The starting design was a 118-residue nanobody (VHH) that sat across a helical stretch of its target, a DUF1795 domain-containing protein from Micrococcaceae, and reached onto the strand and loop near the target's N-terminus. All structures and binding effects here were computed with a model, not measured.

Target: MHNPEIEFTLSEHRDARFRLPIPQDWEMDTSGSDKGVFIYMGSEAWGSSRFRPNIVVIQRAYDYRHDNDEDFYREILATDAGLADQLAEYRNIHLSWDTLGEDSAAVLRVSSYRNEEGTPLMLYQWNALRSGLEVNFAITFPTADYSVWADLAYAWAKDFEWTV

Starting nanobody: ELQLVESGGGLVQAGGSLTVSCAASGFILSRYHMGWSRQAPGKERELVAYIIGAAYIKYEDTVKGRFTISRDNAKNTLYLQMNSLKPEDTAMYYCARLKLVNGGASYWGQGTQVTVSG

The predicted pose of the binder on its target:
């Protein structure tokens, strides 16, 4: 489960156009930052299994091939087939509009799959466009921890901060 | 329309107990970081208790062990149970929706007065 006396720090990095509160006992892997990949790994203390819940932020330039929100929504929906091909027992549970941070519109995909070790996992992905960037903010946690983590994932997405 | 409506304040004797409530509408309370702040006359507002997401709780040192924050998700309501009250707990108590990256409230209510007589 979790520790009620958790200390948070900001995930600042020169390549990142965002800040994110990260608990002190989480590990940060920014080795892919030159490719726009930022990984934050929790400990087993944050769940009921050996799977480490994690946050992955992917940030990339977006070339504005679409003029409206509906086109972006359909683009995100279209990536579902690729996930289904790659991920065992993949299920798209929910696709909807939400926000990433205070006010940036995002397409939220809630899905589930089973990893190579057989662990059933929930995947929450917020996909947002801002200032010429596309950000995928992804939180992965065991399905067994849904009652704690589902609402926590939303709260974390709202505490994401754009620096652009 | 977002609303936070505090209630349950009043006059209580030192050593007594009181519970204040905060009814939230327009958003799902458990999907935000929430807390209670207070402001005594002539003093700055201070955060006294908060709950992070579904489960993580932190208290300001001067209230730890005496105050309990809790939530009823079915009623979309946040609570602060205050025990062993002292005159220095006299303040306006505000329910707040928090943003951890800046340490502040993104939205708060009108407040409810708690007065502890000596």

Numbering runs sequentially along each chain and follows no antibody scheme. In CDR1, S30 and R31 engaged target D151, R31 also lay against target Y154, and Y32 rested on target K158. CDR2 placed I52 on target F8 and Y56 among target N3, I6, W46 and L152. In CDR3, L100 and V101 covered target F8, L10 and P21 while hydrogen bonding through their backbones to target D159. This was the first lead, and each design below was made from the current lead and compared with it.

R31Y/Y56L was predicted to weaken binding. Tyrosine could not keep the salt bridge from R31 to target D151, and leucine offered less reach than Y56. Either could have mattered, but the variant had no reliable pose to show what replaced those contacts. The starting design stayed in the lead.

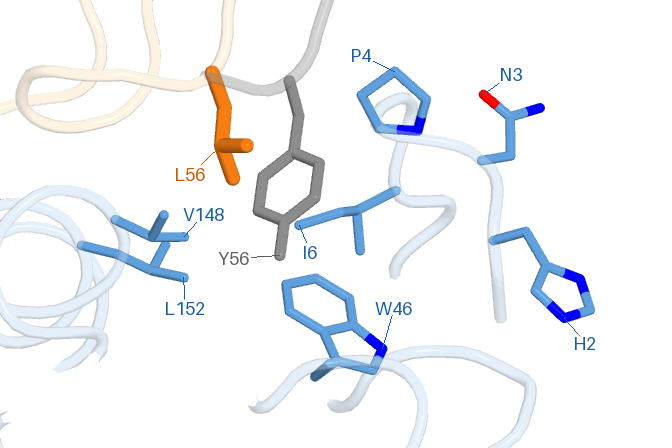
Y56L near target N3, I6, W46 and L152, with the old side chain in gray, the new one in orange and target residues in blue. Throughout, dashed lines are the polar contacts of just the one model drawn; only those that persist from model to model count as bonds in the text.

G53S/Y56I was expected to help, and it became the current lead. I56 kept target I6, gave up the tyrosine's other partners and picked up target V148, a good match for an aliphatic side chain. S53 lay lightly against target S147, V148 and D151. Nearby, binder A55 gained target V148, binder L100 gained target P21, and target D151 traded its contacts with binder S30 and R31 for a salt bridge to framework R71. This suggests that the nanobody resettled on the target, though neither mutation can be credited alone.

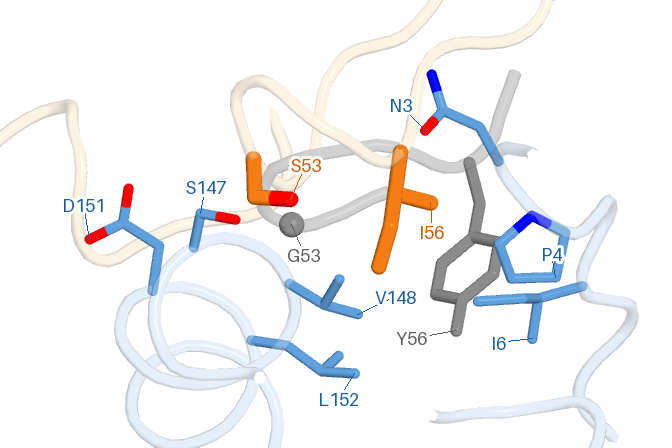
G53S/Y56I with target I6, S147, V148, D151 and L152.

With S53A, predicted binding diminished sharply, so serine stayed. Its contacts had been faint, yet removing only its hydroxyl left the model unable to place the nanobody with confidence. A small polar group probably mattered beside target S147 and V148 in this background, although those light contacts do not explain so large an effect.

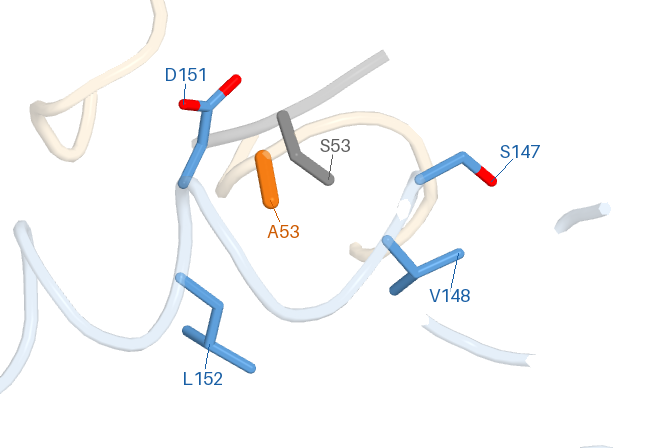
S53A beside target S147, V148, D151 and L152.

Y32E/L100I was expected to hurt a great deal and was dropped. Binder Y32 had rested on target K158, while L100 had nestled among target F8, P21, A155, W156 and D159. Glutamate might in principle pair with the lysine, but it lacks a broad ring to pack with, and isoleucine branches closer to the backbone than leucine. No dependable pose emerged, and the blame could not be divided.

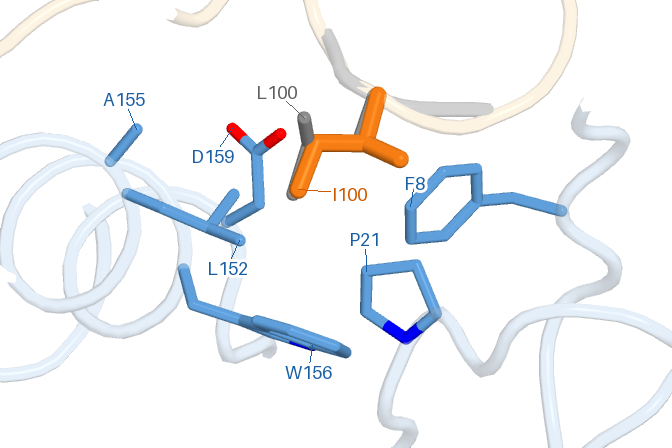
L100I among target F8, P21, L152, A155, W156 and D159.

The single mutation I52Y was predicted to weaken binding severely. In the current lead, I52 lay against target L152, a simple pairing of aliphatic side chains. The tyrosine variant had no trustworthy placement, so it is only an inference that a large, rigid ring with a polar tip suited this spot poorly. Isoleucine was retained.

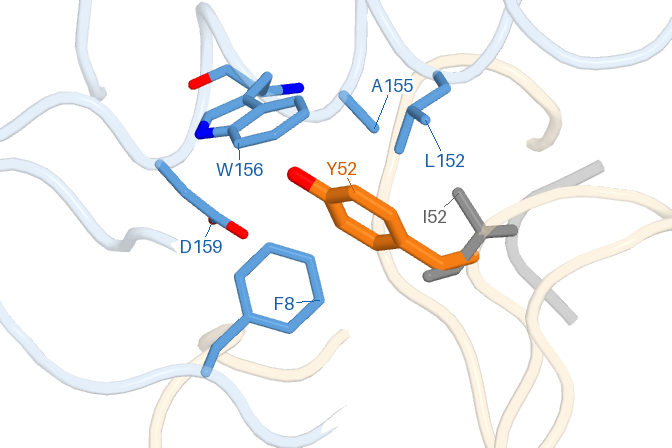
I52Y with target F8, L152, A155, W156 and D159.

R31H was predicted to boost binding and was carried forward. Histidine kept both the packing on target Y154 and the backbone-to-backbone hydrogen bond with target A155, losing arginine's hydrogen bond to Y154. Since binder R71 had already taken over the salt bridge to target D151, a long cation was perhaps no longer useful here. A compact ring may lie against tyrosine at less cost in flexibility, though no new contact accounted for the gain.

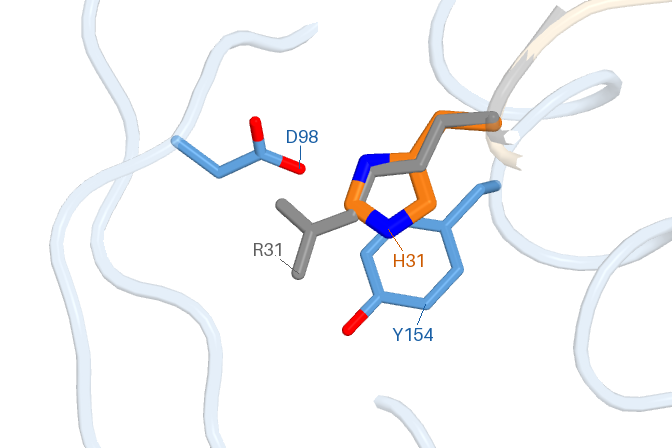
R31H next to target D98 and Y154.

A55E/K99R was expected to leave binding about the same, and the current lead stood. E55 extended alanine's contact with target V148 to include S147, while R99 only grazed target D159, as lysine had. The mutations could each have been neutral, or their effects could have cancelled.

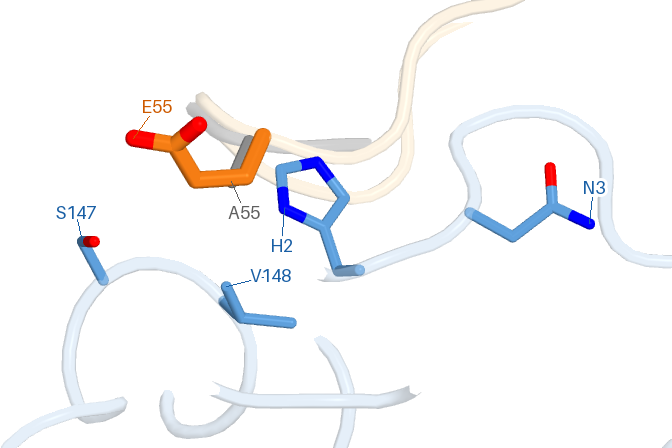
A55E with target H2, N3, S147 and V148.

In CDR3, L100F/V101T was predicted to diminish binding and was not kept. F100 held on to leucine's partners and its backbone hydrogen bond to target D159, and added target P21 and L152. T101 met the same target residues as valine: F8, T9, L10 and P21. The contacts therefore do not explain the loss. The ring may have fitted awkwardly, or threonine's hydroxyl may have been costly on a largely nonpolar patch.

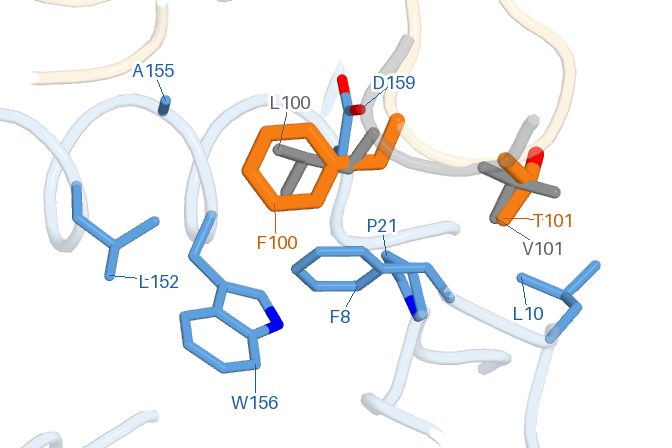
L100F/V101T against target F8, L10, P21, L152, A155, W156 and D159.

A55E/G103N was predicted to strengthen binding, making it the current lead. E55 again spread from target V148 onto S147, whereas binder position 103 had no persistent target contact as either glycine or asparagine. Asparagine might have restrained CDR3, or K99R might earlier have masked a benefit from E55. Neither mutation was tested alone, so the credit stays with the pair.

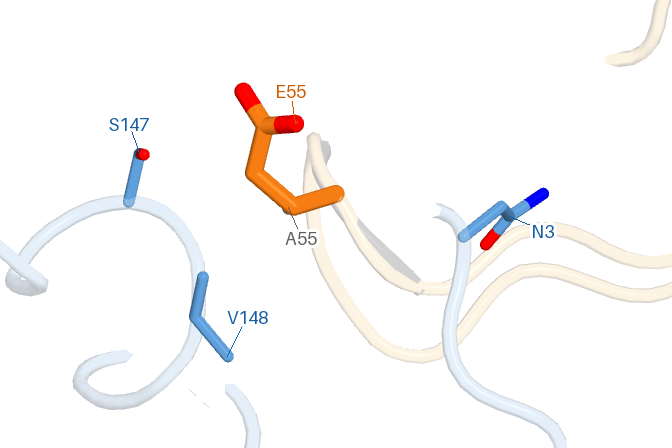
A55E beside target N3, S147 and V148.

H31N/K58M was expected to hurt, and the lead was unchanged. N31 preserved the contact with target Y154 and the backbone bond to target A155. M58 settled against target E5, which lysine had only brushed, and binder I56 gained target L152. Nothing there accounts for a decline. Possible causes include losing a ring against Y154 or removing a positive charge near the acidic E5.

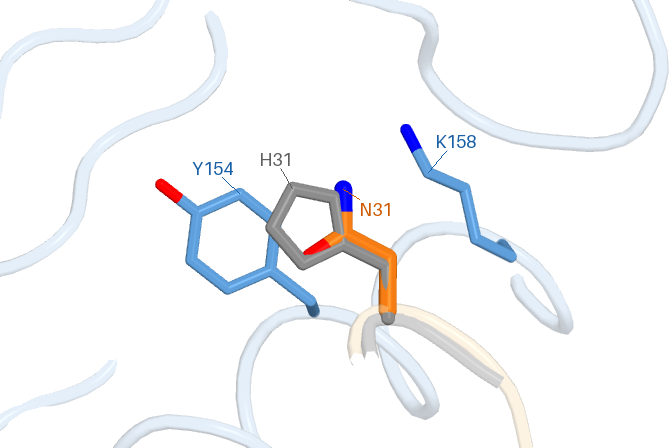
H31N with target Y154 and K158.

For E55S/N102I, the prediction was much weaker binding, so both mutations were discarded. S55 touched target M1 and V148 but no longer S147, and binder position 102 swapped a glancing contact with target F8 for one with E161. Elsewhere, binder S53 lost a hydrogen bond that it made to the backbone of target S147 in the current lead, I56 left target V148, and L100 left target L152. The disturbance thus seemed to spread through CDR2 and CDR3, with either mutation a possible source.

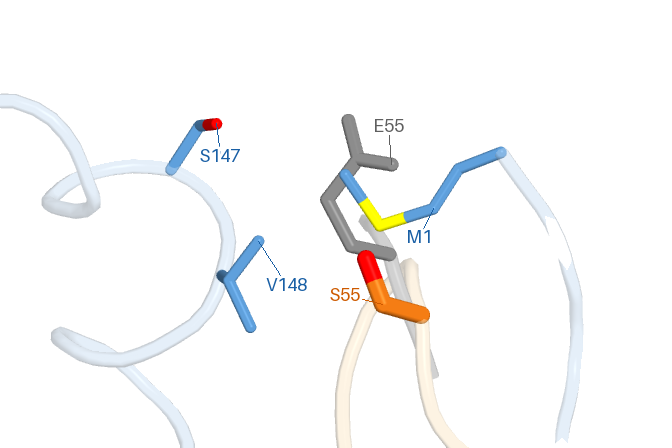
E55S near target M1, S147 and V148.

On its own, L100V was predicted to diminish binding greatly, and leucine stayed. Valine retained target F8, P21 and the backbone hydrogen bond to D159, but lost L152, A155 and W156 on the helical surface. In CDR2, S53 also lost its hydrogen bonds to the backbone of target S147 and V148, and I56 came off V148. Shortening one CDR3 side chain had loosened another loop, which suggests that leucine's reach helped seat the whole nanobody.

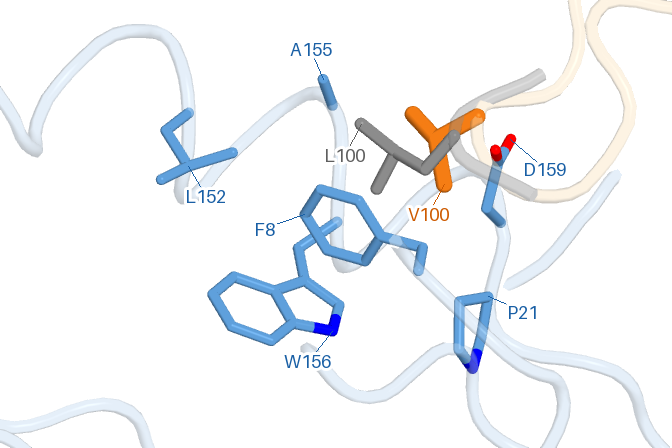
L100V among target F8, P21, L152, A155, W156 and D159.

E55D/K99G was expected to hurt badly and was set aside. Aspartate kept the charge but shortened the side chain that had lain on target S147 and V148. Binder K99 had scarcely reached target D159, but glycine there could have made the backbone next to L100 too flexible. With no convincing pose for the variant, both explanations remain guesses.

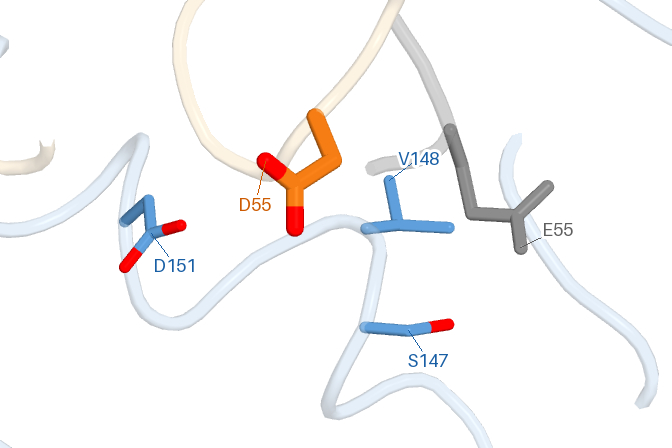
E55D, with the variant laid onto the earlier design's pose, beside target S147, V148 and D151.

S53D/K99H was predicted to weaken binding drastically, leaving the current lead in place. Serine's hydroxyl can both donate and accept hydrogen bonds, which suited its place by the backbone of target S147 and V148. Aspartate is larger, normally only accepts, and would bring a negative charge close to target D151. That reading agrees with S53A, but the variant could not be placed reliably, and replacing binder K99 near target D159 may also have contributed.

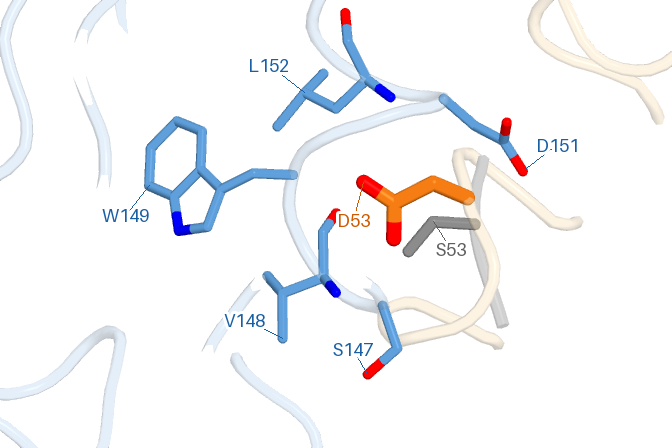
S53D, with the variant overlaid on the earlier design's pose, near target S147, V148, W149, D151 and L152.

With S30K/I52H, binding was expected to diminish, and neither mutation was adopted. K30 packed against target D151, which serine had only skimmed. H52 kept target L152 and added F8, and binder E55 gained a hydrogen bond to target S147. These gains do not explain the outcome. Placing a polar ring against nonpolar residues may have carried a cost, consistent with I52Y, but its effect was not separated from that of S30K.

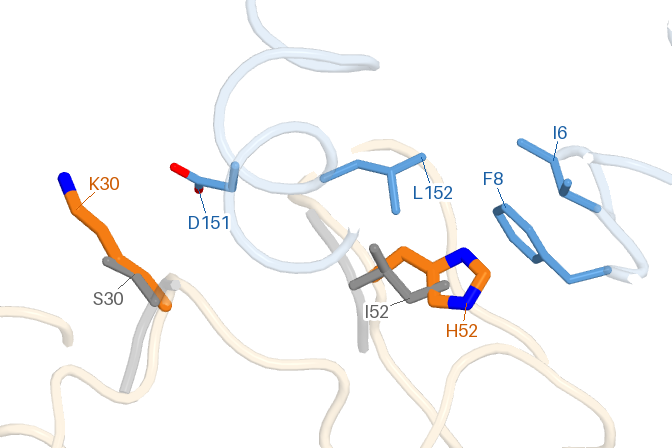
S30K/I52H with target I6, F8, D151 and L152.

The best design of the series carried R31H/G53S/A55E/Y56I/G103N. Its interface was modelled with confidence, and it was predicted to bind far more strongly than the start.

Its sequence: ELQLVESGGGLVQAGGSLTVSCAASGFILSHYHMGWSRQAPGKERELVAYIISAEIIKYEDTVKGRFTISRDNAKNTLYLQMNSLKPEDTAMYYCARLKLVNNGASYWGQGTQVTVSG

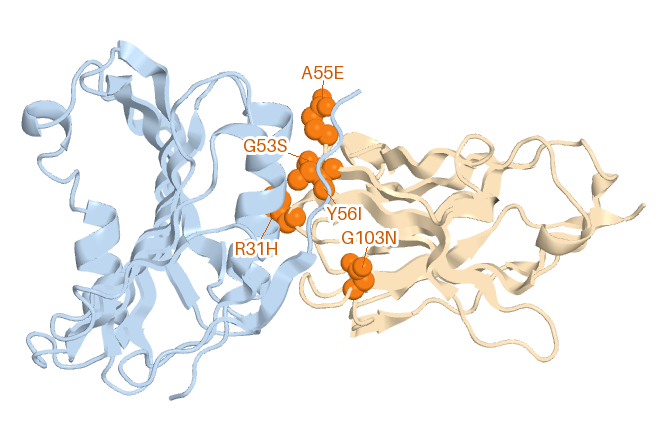
The whole final complex, with the target in pale blue, the binder in pale orange and the side chains that differ from the start as orange spheres.

For this target, the predictions favor a binder that spans the helical surface and the neighboring strands with medium-sized aliphatic side chains. Binder L100 reached from target F8 and P21 to L152, A155 and W156 while its backbone bonded to D159, and V101 covered target F8, T9, L10 and P21. In CDR2, the favored arrangement had I52 on target L152, I56 on target I6 and V148, a small hydrogen-bonding serine at 53 by the backbone of target S147 and V148, and glutamate at 55 lying over the same residues. Binder rings H31 and Y32 met target Y154 and K158, and framework R71 supplied the positive partner for target D151.

The clearest things to avoid, each shown by a single mutation, are shortening binder L100 to valine, removing the hydroxyl at 53 and putting tyrosine at 52. Paired mutations also cast doubt on aspartate at 53, shorter replacements for E55, isoleucine or phenylalanine at 100 and a polar residue at 101. Several designs added contacts and were still predicted to bind more weakly, so matching the shape and polarity of this surface appears to matter more than touching more of it.